# Designing a minibinder against a CHRD domain-containing protein

The target is a CHRD domain-containing protein from Imperialibacter, and the sequence here may represent a single domain.

Target: MKKHHILVLAIGMLAMVSCKDEEADPAALTGKSVTYSLFTGSNDWGYQGEVTFSERNDGLAVIGIKLDGPTGTSKFPAHLHFGQYSIEADMAAMLNPVDAATGEGKTLLTQLTNGDEISYAELINFDGHIKVHLGDGDNKSLILVYGNVGSNPTTANAANVANCASW

The site spans strands and loops, mixing hydrophobic, polar and charged side chains. A 73-residue minibinder meets it with its first two helices.

Starting binder: GLEGLSTKEIIRLFIELQVKMQEYMEKGELTSEEEKEFFEMMELFNDFQMEGKLSDKLEKLYEKHKKKFMELV

Predicted complex (target, then binder):
């Protein structure tokens, strides 16, 4: 009697096969993503690239950077900054470096440097920019690629790129 | 160390160390070995965030660099 009523409900729910997926891996990607262009910091190297925010089932974002052009064994530091690339703005997050051999760097973003947690949904509306740096140390400021993300994406290469090391 | 801390606490501690080491790297004050280990820590830290497991190597790198960069006042 009780099982028959449960069975009828289960049959109705079986028509909605997605009920079996309620225990999906929180780290799996939902398929939602957004991609932003990254522009060369200098015509001397002329690299181009993209940054992609990909949503996970738990609502966090994976940030993937892909550059075309670099080779070798260098690792290029990558940062998310508050605000537009044209202004001096604080670093919002350290991203995994871009590996010159693959042109790729991938980061799970959980907290900003100020301690704020941030979701994919918040990140796609974030007022910020990406900078990938050519070198290390205080010779530092050569910008490999740059671009605004989130709320004000960069659509063309700009004449003015702010130095991120001048917080 | 990191034993007994929540995942959120561990993430905060790593971010603080990474920011401090980034400051030294920008001034040219990391050795070549320290810079290599900084990037290695970042990769292992990302694996920890994705997989939820704190590797022995990541913990050792954290303790080594915390001692130099966070504990010397």
């Amino acid at each position: 009697m009780k099982k028959h009523h449960i069975l009828v409900l289960a049959i109705g729910m079986l028509a909605m096969v997605s009920c079996k997926d309620e225990e999906a891996d929180p780290a799996a990607l939902t398929g939602k993503s957004v991609t932003y262009s990254l522009f060369t910091g200098s015509n001397d190297w002329g690299y181009q690239g993209e940054v992609t925010f990909s949503e996970r089932n738990d609502g966090l974002a994976v940030i993937g950077i892909k550059l075309d052009g670099p080779t070798g064994t260098s690792k290029f530091p990558a940062h998310l900054h508050f605000g537009q690339y044209s202004i001096e703005a604080d670093m919002a997050a350290m991203l995994n470096p871009v590996d010159a051999a693959t042109g790729e760097g991938k980061t799970l973003l959980t907290q900003l440097t100020n301690g704020d947690e941030i979701s994919y949904a918040e990140l796609i509306n974030f007022d910020g920019h990406i900078k990938v740096h050519l070198g290390d140390g205080d010779n530092k400021s050569l910008i490999l690629v740059y671009g605004n993300v989130g709320s004000n994406p960069t659509t063309a290469n700009a004449a003015n790129v702010a130095n991120c090391a001048s917080w | 160390g990191l034993e007994g801390l929540s995942t959120k606490e561990i993430i905060r501690l790593f971010i603080e160390l990474q920011v401090k080491m980034q400051e030294y790297m920008e001034k040219g004050e990391l050795t070549s070995e320290e810079e290599k280990e900084f990037f290695e820590m970042m990769e292992l830290f990302n694996d920890f965030q994705m997989e939820g497991k704190l590797s022995d190597k990541l913990e050792k790198l954290y303790e080594k660099h915390k001692k130099k960069f966070m504990e010397l006042v």

Both helices rest against target Met94, and helix 2 also reaches target Pro77 and Leu108. However plausible they look, all structures and binding effects here are computed, not measured. Each candidate applies swaps to the incumbent, the best binder so far. Residues belong to the binder unless labelled as the target's.

## 1. Gln22Phe/Phe39Glu

Gln22 in helix 1 touches target Met94 and Trp167, while Phe39 in helix 2 covers target Lys75, Pro77 and Pro97. What's the binding verdict on Gln22Phe/Phe39Glu?

Prediction: Indifferent, with no real change, so the incumbent stays. Phe22 meets target His79, Met91 and Met94, but Glu39 sits near the like charge of target Asp136. A gain and a loss may cancel.

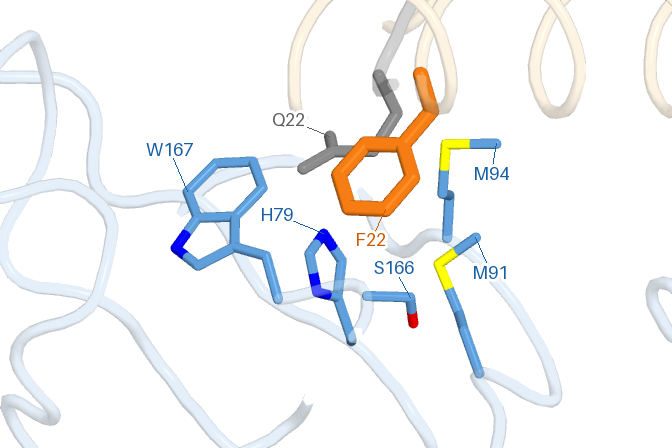
Gln22Phe near target His79, Met94 and Trp167, with the old side chain gray, the new one orange and target residues blue. In every panel, a dashed line is a polar contact in that particular model; the text counts only contacts that most of the models share.

## 2. Glu35Ala/Glu43Val/Asn46Asp

Along helix 2, Glu35 adjoins target Asp136 and Glu43 grazes target Asn96. Asn46 touches target Asn96 and Thr107 and hydrogen-bonds to the target backbone at Lys106 and Leu108. Is Glu35Ala/Glu43Val/Asn46Asp expected to enhance or reduce affinity?

Prediction: Expected to reduce it greatly. No reliable pose emerges. Aspartate lacks asparagine's hydrogen-bond donor, which may matter, though no swap is isolated.

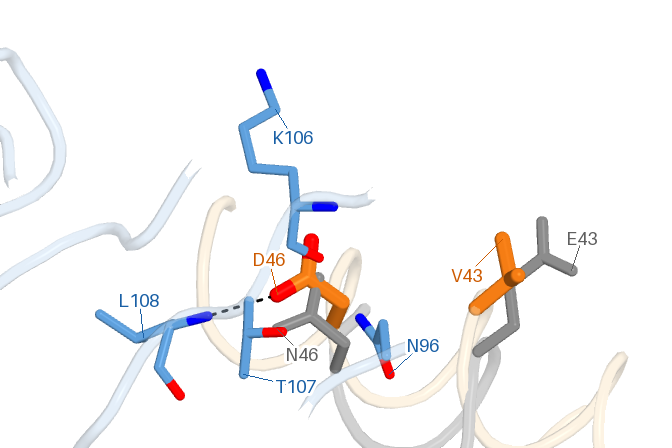
Asn46Asp and Glu43Val beside target Asn96, Lys106, Thr107 and Leu108.

## 3. Glu35Arg/Met42Ala

Glu35 neighbors the acidic target Asp136, and Met42, midway along helix 2, lies against target Met94. How does predicted affinity change with Glu35Arg/Met42Ala?

Prediction: It falls. The binder's placement is uncertain, but alanine may be too short to cover target Met94.

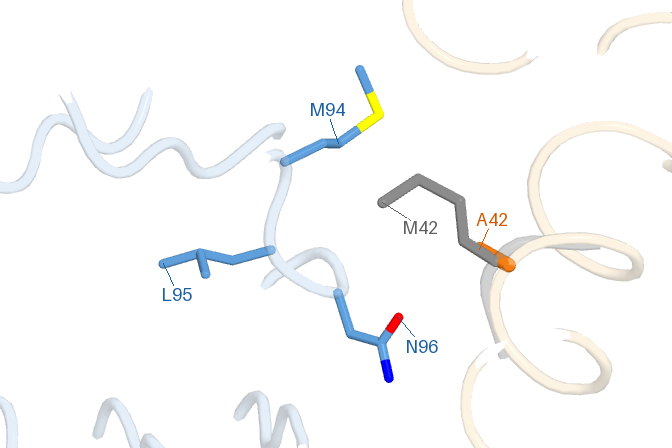
Met42Ala beside target Met94, Leu95 and Asn96.

## 4. Met25Tyr

Met25 in helix 1 only brushes target Pro77. Would ordering Met25Tyr give you a better binder?

Prediction: Yes, a better binder is expected, and it becomes the incumbent. Tyr25 rests against target Pro77 and Lys140 and hydrogen-bonds to the backbone of target Gly135. A flat ring with a hydroxyl tip seems to suit these loops. Gln22 also gains target His79, while Glu26 leaves target Trp167.

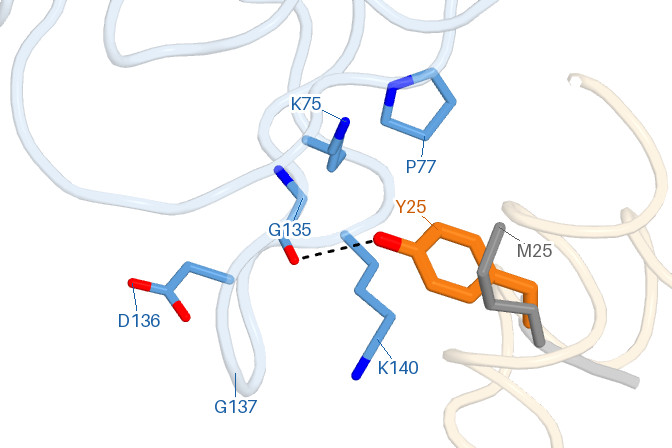
Met25Tyr among target Pro77, Gly135 and Lys140.

## 5. Tyr25Trp/Phe38Leu

Tyr25 now bridges those loops, and Phe38 in helix 2 touches target Met94. Is Tyr25Trp/Phe38Leu better, worse or equivalent?

Prediction: A worse binder. Trp25 still reaches target Pro77 and Lys140 but lacks the hydrogen bond to target Gly135, and Leu38 finds no lasting partner. Either loss could contribute.

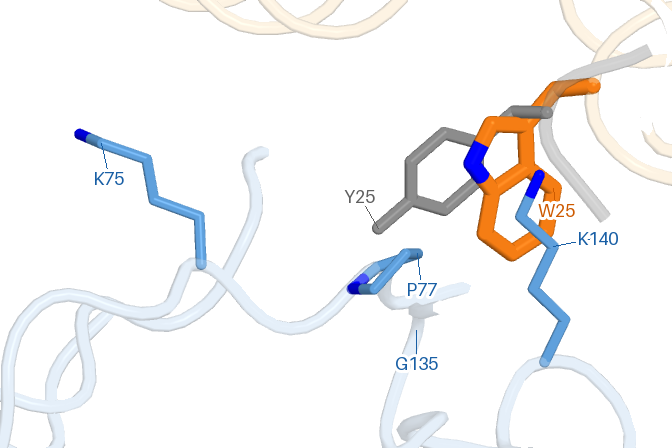
Tyr25Trp among target Pro77, Gly135 and Lys140.

## 6. Arg12Leu/Glu26Asn/Phe39Asp

In helix 1, Arg12 skims target Gln111 and Glu26 skims target His79. Phe39 leans on target Lys75 and Pro77. What's the verdict on Arg12Leu/Glu26Asn/Phe39Asp?

Prediction: Unfavorable, with much weaker computed binding. The new contacts are uncertain, but replacing a broad ring with a small acid plausibly removes useful packing.

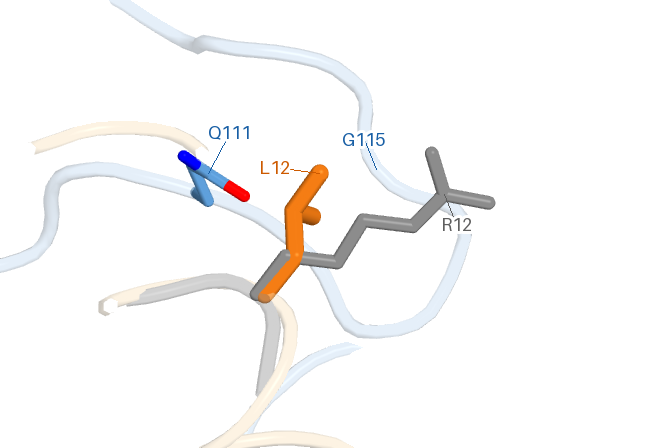
Arg12Leu near target Gln111 and Gly115, with the variant laid onto the earlier design's pose.

## 7. Lys8Glu/Arg12Trp/Phe39Met

Lys8 in helix 1 forms a salt bridge with target Glu117, Arg12 grazes target Gln111, and Phe39 covers target Lys75 and Pro77. Should Lys8Glu/Arg12Trp/Phe39Met enhance or reduce affinity?

Prediction: Expected to reduce it sharply. The complex cannot be modelled confidently. Charge repulsion at position 8 and the missing ring at 39 are both possible causes.

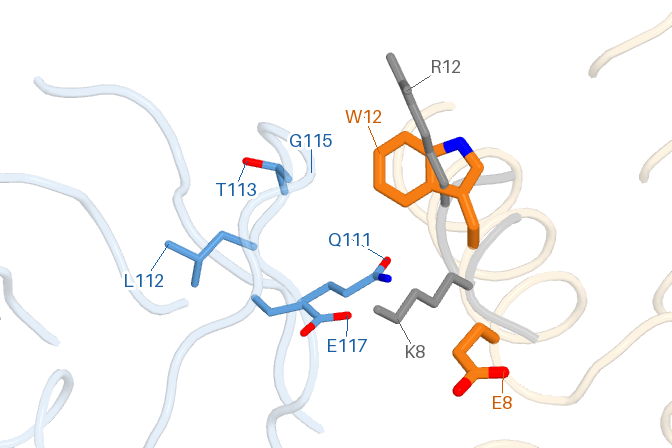
Arg12Trp and Lys8Glu near target Gln111, Thr113 and Glu117.

## 8. Gln18Met/Tyr25Met/Lys36Asp

Gln18 in helix 1 touches target Met94, Tyr25 engages target Pro77, Gly135 and Lys140, and Lys36 in helix 2 has no regular partner. What happens to predicted affinity with Gln18Met/Tyr25Met/Lys36Asp?

Prediction: It falls steeply. Met18 keeps target Met94, but neither Met25 nor Asp36 holds a contact, and Glu35 loses its salt bridge to target Lys140. Removing tyrosine is the likeliest cause, since it reverses candidate 4.

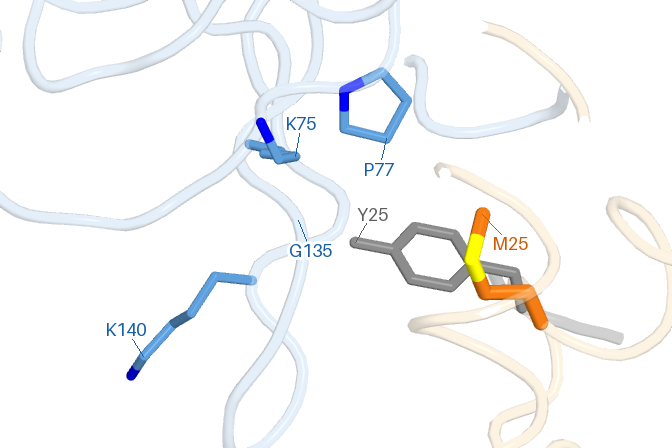
Tyr25Met beside target Pro77, Gly135 and Lys140.

## 9. Gln18Gly/Glu43Lys/Met50Gln

Gln18 meets target Met94, Glu43 brushes target Asn96, and Met50 in helix 2 rests on target Leu108. Would ordering Gln18Gly/Glu43Lys/Met50Gln improve on the incumbent?

Prediction: No, a far worse binder is expected. There is no trustworthy pose to explain why. Glycine may loosen helix 1, and glutamine may be too polar for the target's leucine.

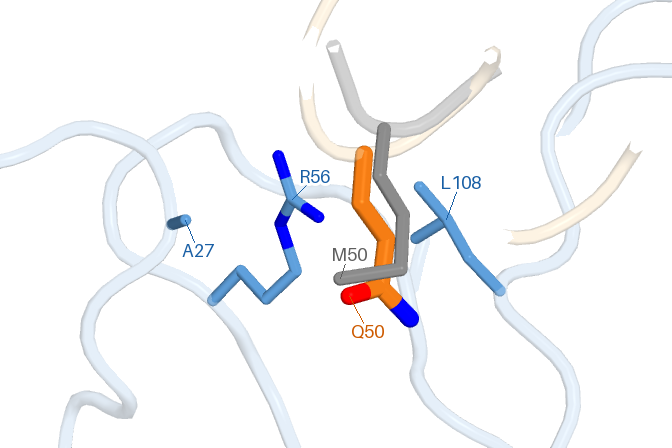
Met50Gln near target Ala27, Arg56 and Leu108.

## 10. Tyr25Val/Glu35Gln

Tyr25 lies against target Pro77 and Lys140, and Glu35 pairs with that lysine's charge. How does Tyr25Val/Glu35Gln rate: better, worse or equivalent?

Prediction: A worse binder. Val25 touches target Trp167 instead, and Gln35 only grazes target Asp136. Giving up both the ring and the salt bridge probably loosens this end of the interface.

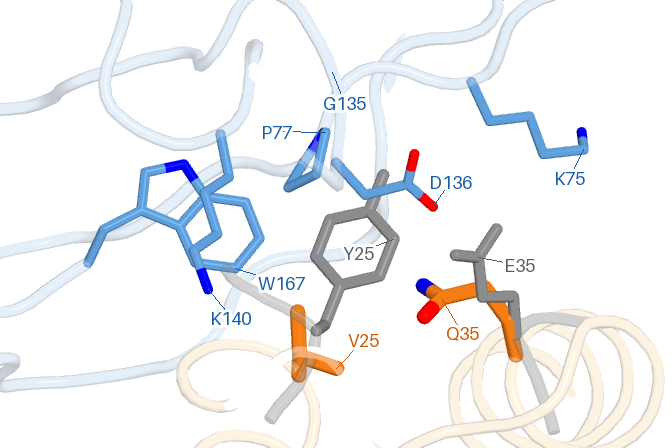
Tyr25Val and Glu35Gln with target Pro77, Asp136, Lys140 and Trp167.

## 11. Gln49Glu

Gln49 in helix 2 touches target Leu108 and hydrogen-bonds to its backbone and to target Thr110. What's the binding verdict on Gln49Glu?

Prediction: Unfavorable, with weaker modelled binding. Glu49 keeps target Thr110 but loses target Leu108. The shape hardly changes, which suggests that a negative charge is unwelcome beside this hydrophobic residue.

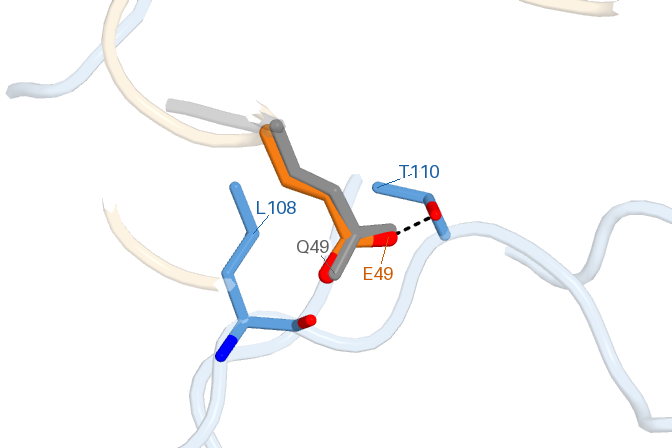
Gln49Glu beside target Leu108 and Thr110.

## 12. Lys8Arg/Ile11Thr/Phe39His

Lys8 pairs with target Glu117, nearby Ile11 touches target Gln111, and Phe39 covers target Lys75 and Pro77. Is Lys8Arg/Ile11Thr/Phe39His likely to enhance or reduce affinity?

Prediction: Expected to reduce it. Arg8 and Thr11 keep those partners, whereas His39 scarcely reaches target Pro77 and Asp136. The smaller, more polar ring may pack poorly, though Met42 and Gln49 also lose contacts.

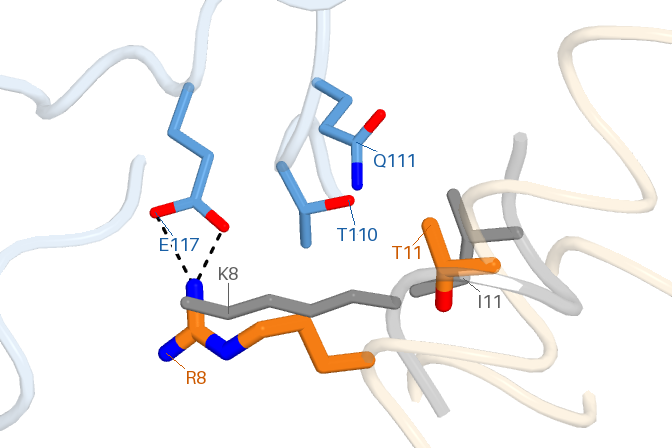
Lys8Arg and Ile11Thr near target Thr110, Gln111 and Glu117.

## 13. Ile15Val/Met42Lys

Ile15 in helix 1 sits on target Gln111 and Thr113, and Met42 on target Met94 and Pro97. Where does Ile15Val/Met42Lys take predicted affinity?

Prediction: It falls a long way. No dependable pose results. Burying lysine's charge against a hydrophobic patch is probably costly, and shortening residue 15 may add to the cost.

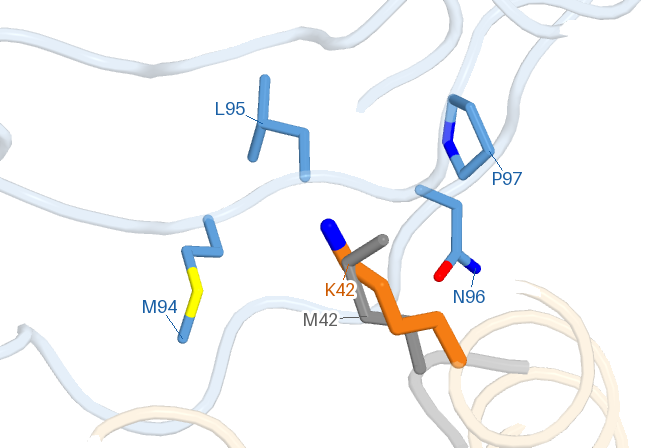
Met42Lys beside target Met94, Asn96 and Pro97.

## 14. Met41Thr/Gln49Thr

Met41 in helix 2 has no persistent target contact, while Gln49 hydrogen-bonds to target Leu108 and Thr110. Would ordering Met41Thr/Gln49Thr give you a better binder?

Prediction: Yes, a far better one is expected, and both swaps enter the incumbent. Thr49 nestles against target Leu108, and Thr41 stays off the interface. A compact, neutral residue may suit position 49, but the contacts do not explain so large a gain, and neither swap can be credited alone.

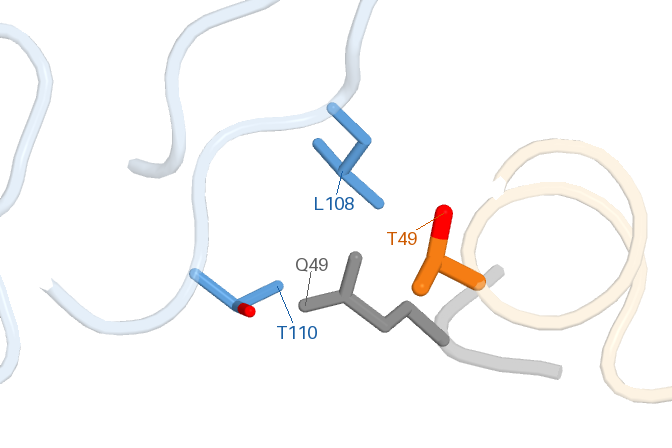
Gln49Thr beside target Leu108 and Thr110.

## 15. Met70Leu

Met70 lies in helix 3, with no lasting hold on the target. Is Met70Leu better, worse or equivalent?

Prediction: A far worse binder. Leu70 has no target partner either, so contacts offer no explanation. An effect on the binder's own fold is possible.

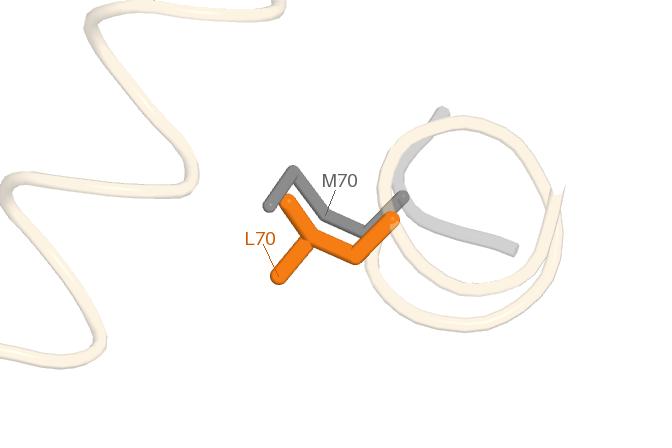
Met70Leu, with no target residue close enough to be drawn.

## 16. Gln18Met/Lys36Asp/Met42Val

Gln18 and Met42 both touch target Met94, Met42 also reaches target Pro97, and Lys36 lacks a steady partner. What's the verdict on Gln18Met/Lys36Asp/Met42Val?

Prediction: Favorable, with stronger computed binding, and all three swaps carry forward. Met18 and Val42 meet target Met94, perhaps giving it a better hydrophobic cover, while Asp36 stays unengaged. Tyr25 now hydrogen-bonds to the backbone of target Leu134 and Glu26 reaches target His133 and Ser141, although Lys8 loses its contacts. Two of these swaps appear in candidate 8, further implicating the missing tyrosine there.

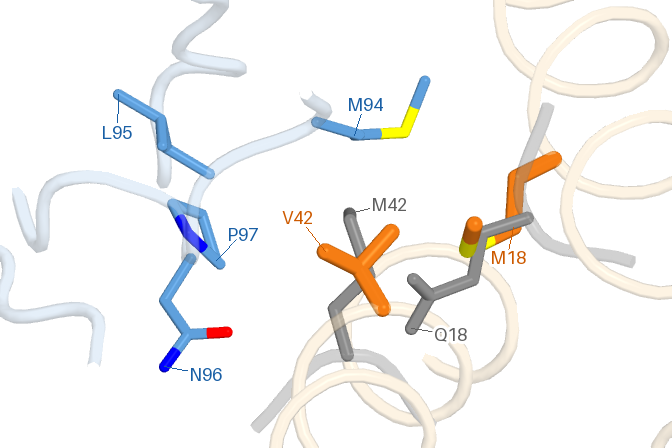
Met42Val and Gln18Met near target Met94 and Pro97.

## 17. Tyr25Gln/Thr49Gln

Tyr25 engages target Pro77, Leu134 and Lys140, and Thr49 now hydrogen-bonds to target Thr110. Is Tyr25Gln/Thr49Gln expected to enhance or reduce affinity?

Prediction: Expected to reduce it greatly. The binder shifts, and Gln25 retains only target Lys140. Gln49 recovers its bond to the backbone of target Leu108, a reminder that added contacts need not mean a better design. Either swap could contribute, since each alters a position from an earlier gain.

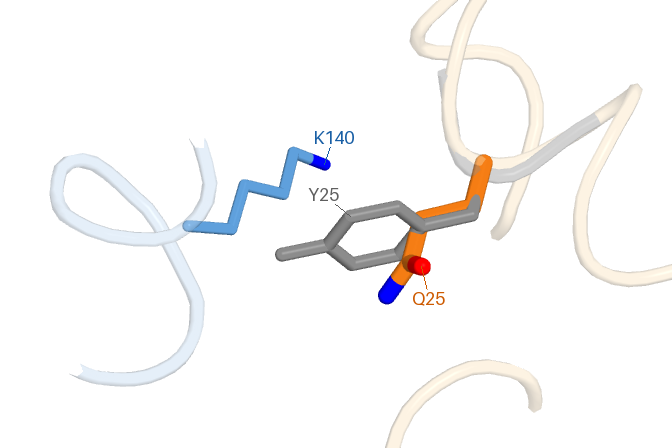
Tyr25Gln beside target Lys140, with the old binder laid onto the new pose.

## 18. Phe39Leu

Phe39 spans target Lys75, Pro77 and Pro97. How does predicted affinity respond to Phe39Leu?

Prediction: It falls. Leu39 keeps target Lys75 and Pro97, but the pose moves, and both it and Tyr25 miss target Pro77. Tyr25 also loses its hydrogen bond. Hydrophobicity alone seems insufficient here without the ring's breadth.

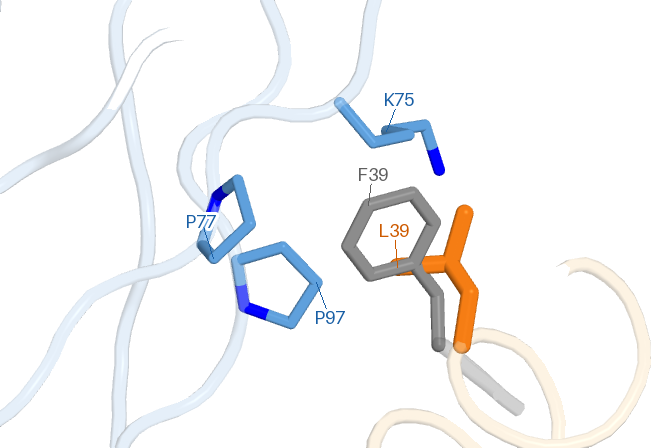
Phe39Leu among target Lys75, Pro77 and Pro97.

## 19. Tyr25Met

Tyr25 rests on target Pro77 and Lys140 and bonds to the backbone of target Leu134. Would ordering Tyr25Met alone improve on the incumbent?

Prediction: No, a far worse binder is expected. Met25 keeps only target Pro77, Glu26 leaves target His133 and Ser141, and Glu35 loses its salt bridge. Tyrosine appears to support its neighbors' contacts as well as its own.

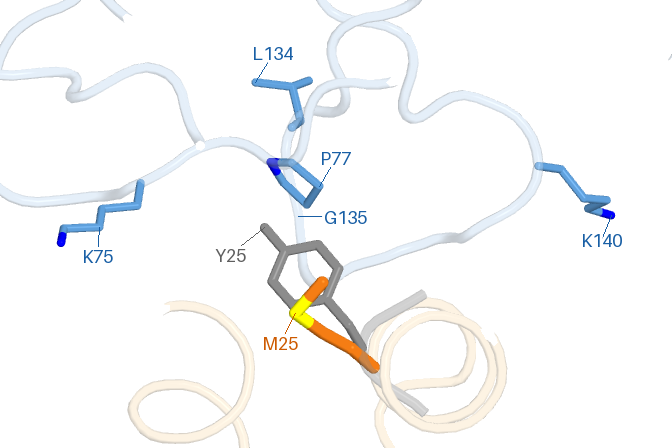
Tyr25Met near target Pro77, Leu134 and Lys140.

## What this target wants from a binder

The best design is candidate 16, which carries Gln18Met/Met25Tyr/Lys36Asp/Met41Thr/Met42Val/Gln49Thr. It is predicted to bind far better than the start, with a confidently modelled interface.

Final binder: GLEGLSTKEIIRLFIELMVKMQEYYEKGELTSEEEDEFFETVELFNDFTMEGKLSDKLEKLYEKHKKKFMELV

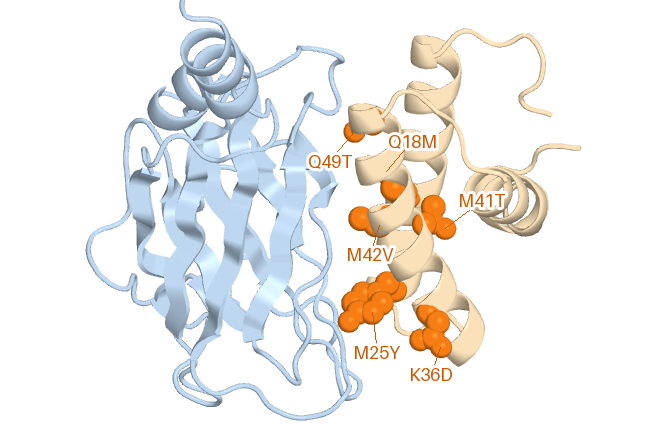
The final complex, with the target pale blue, the binder pale orange and side chains that differ from the start as orange spheres.

The predictions most clearly favor two aromatic residues around target Pro77. Tyr25 combines ring packing with a hydrogen bond to the target backbone, and Phe39 spreads across target Lys75, Pro77 and Pro97. Single swaps support both choices. Nearby, the acidic Glu35 and Glu43 pair with target Lys140 and Lys75, respectively.

Around target Met94, the predictions favor the hydrophobic set of Met18, Phe38 and Val42. Farther along helix 2 they favor neutral hydrogen bonders, Asn46 for target Asn96 and Thr49 for target Thr110, with Met50 covering target Leu60 and Leu108. These preferences rest mostly on combined swaps and are less certain.

The predictions argue against removing either ring at 25 or 39 and against an acid at 49. More tentatively, they disfavor alanine or lysine at 42, aspartate at 46 and glycine at 18. They also favor keeping Met70, even though it lies outside the interface.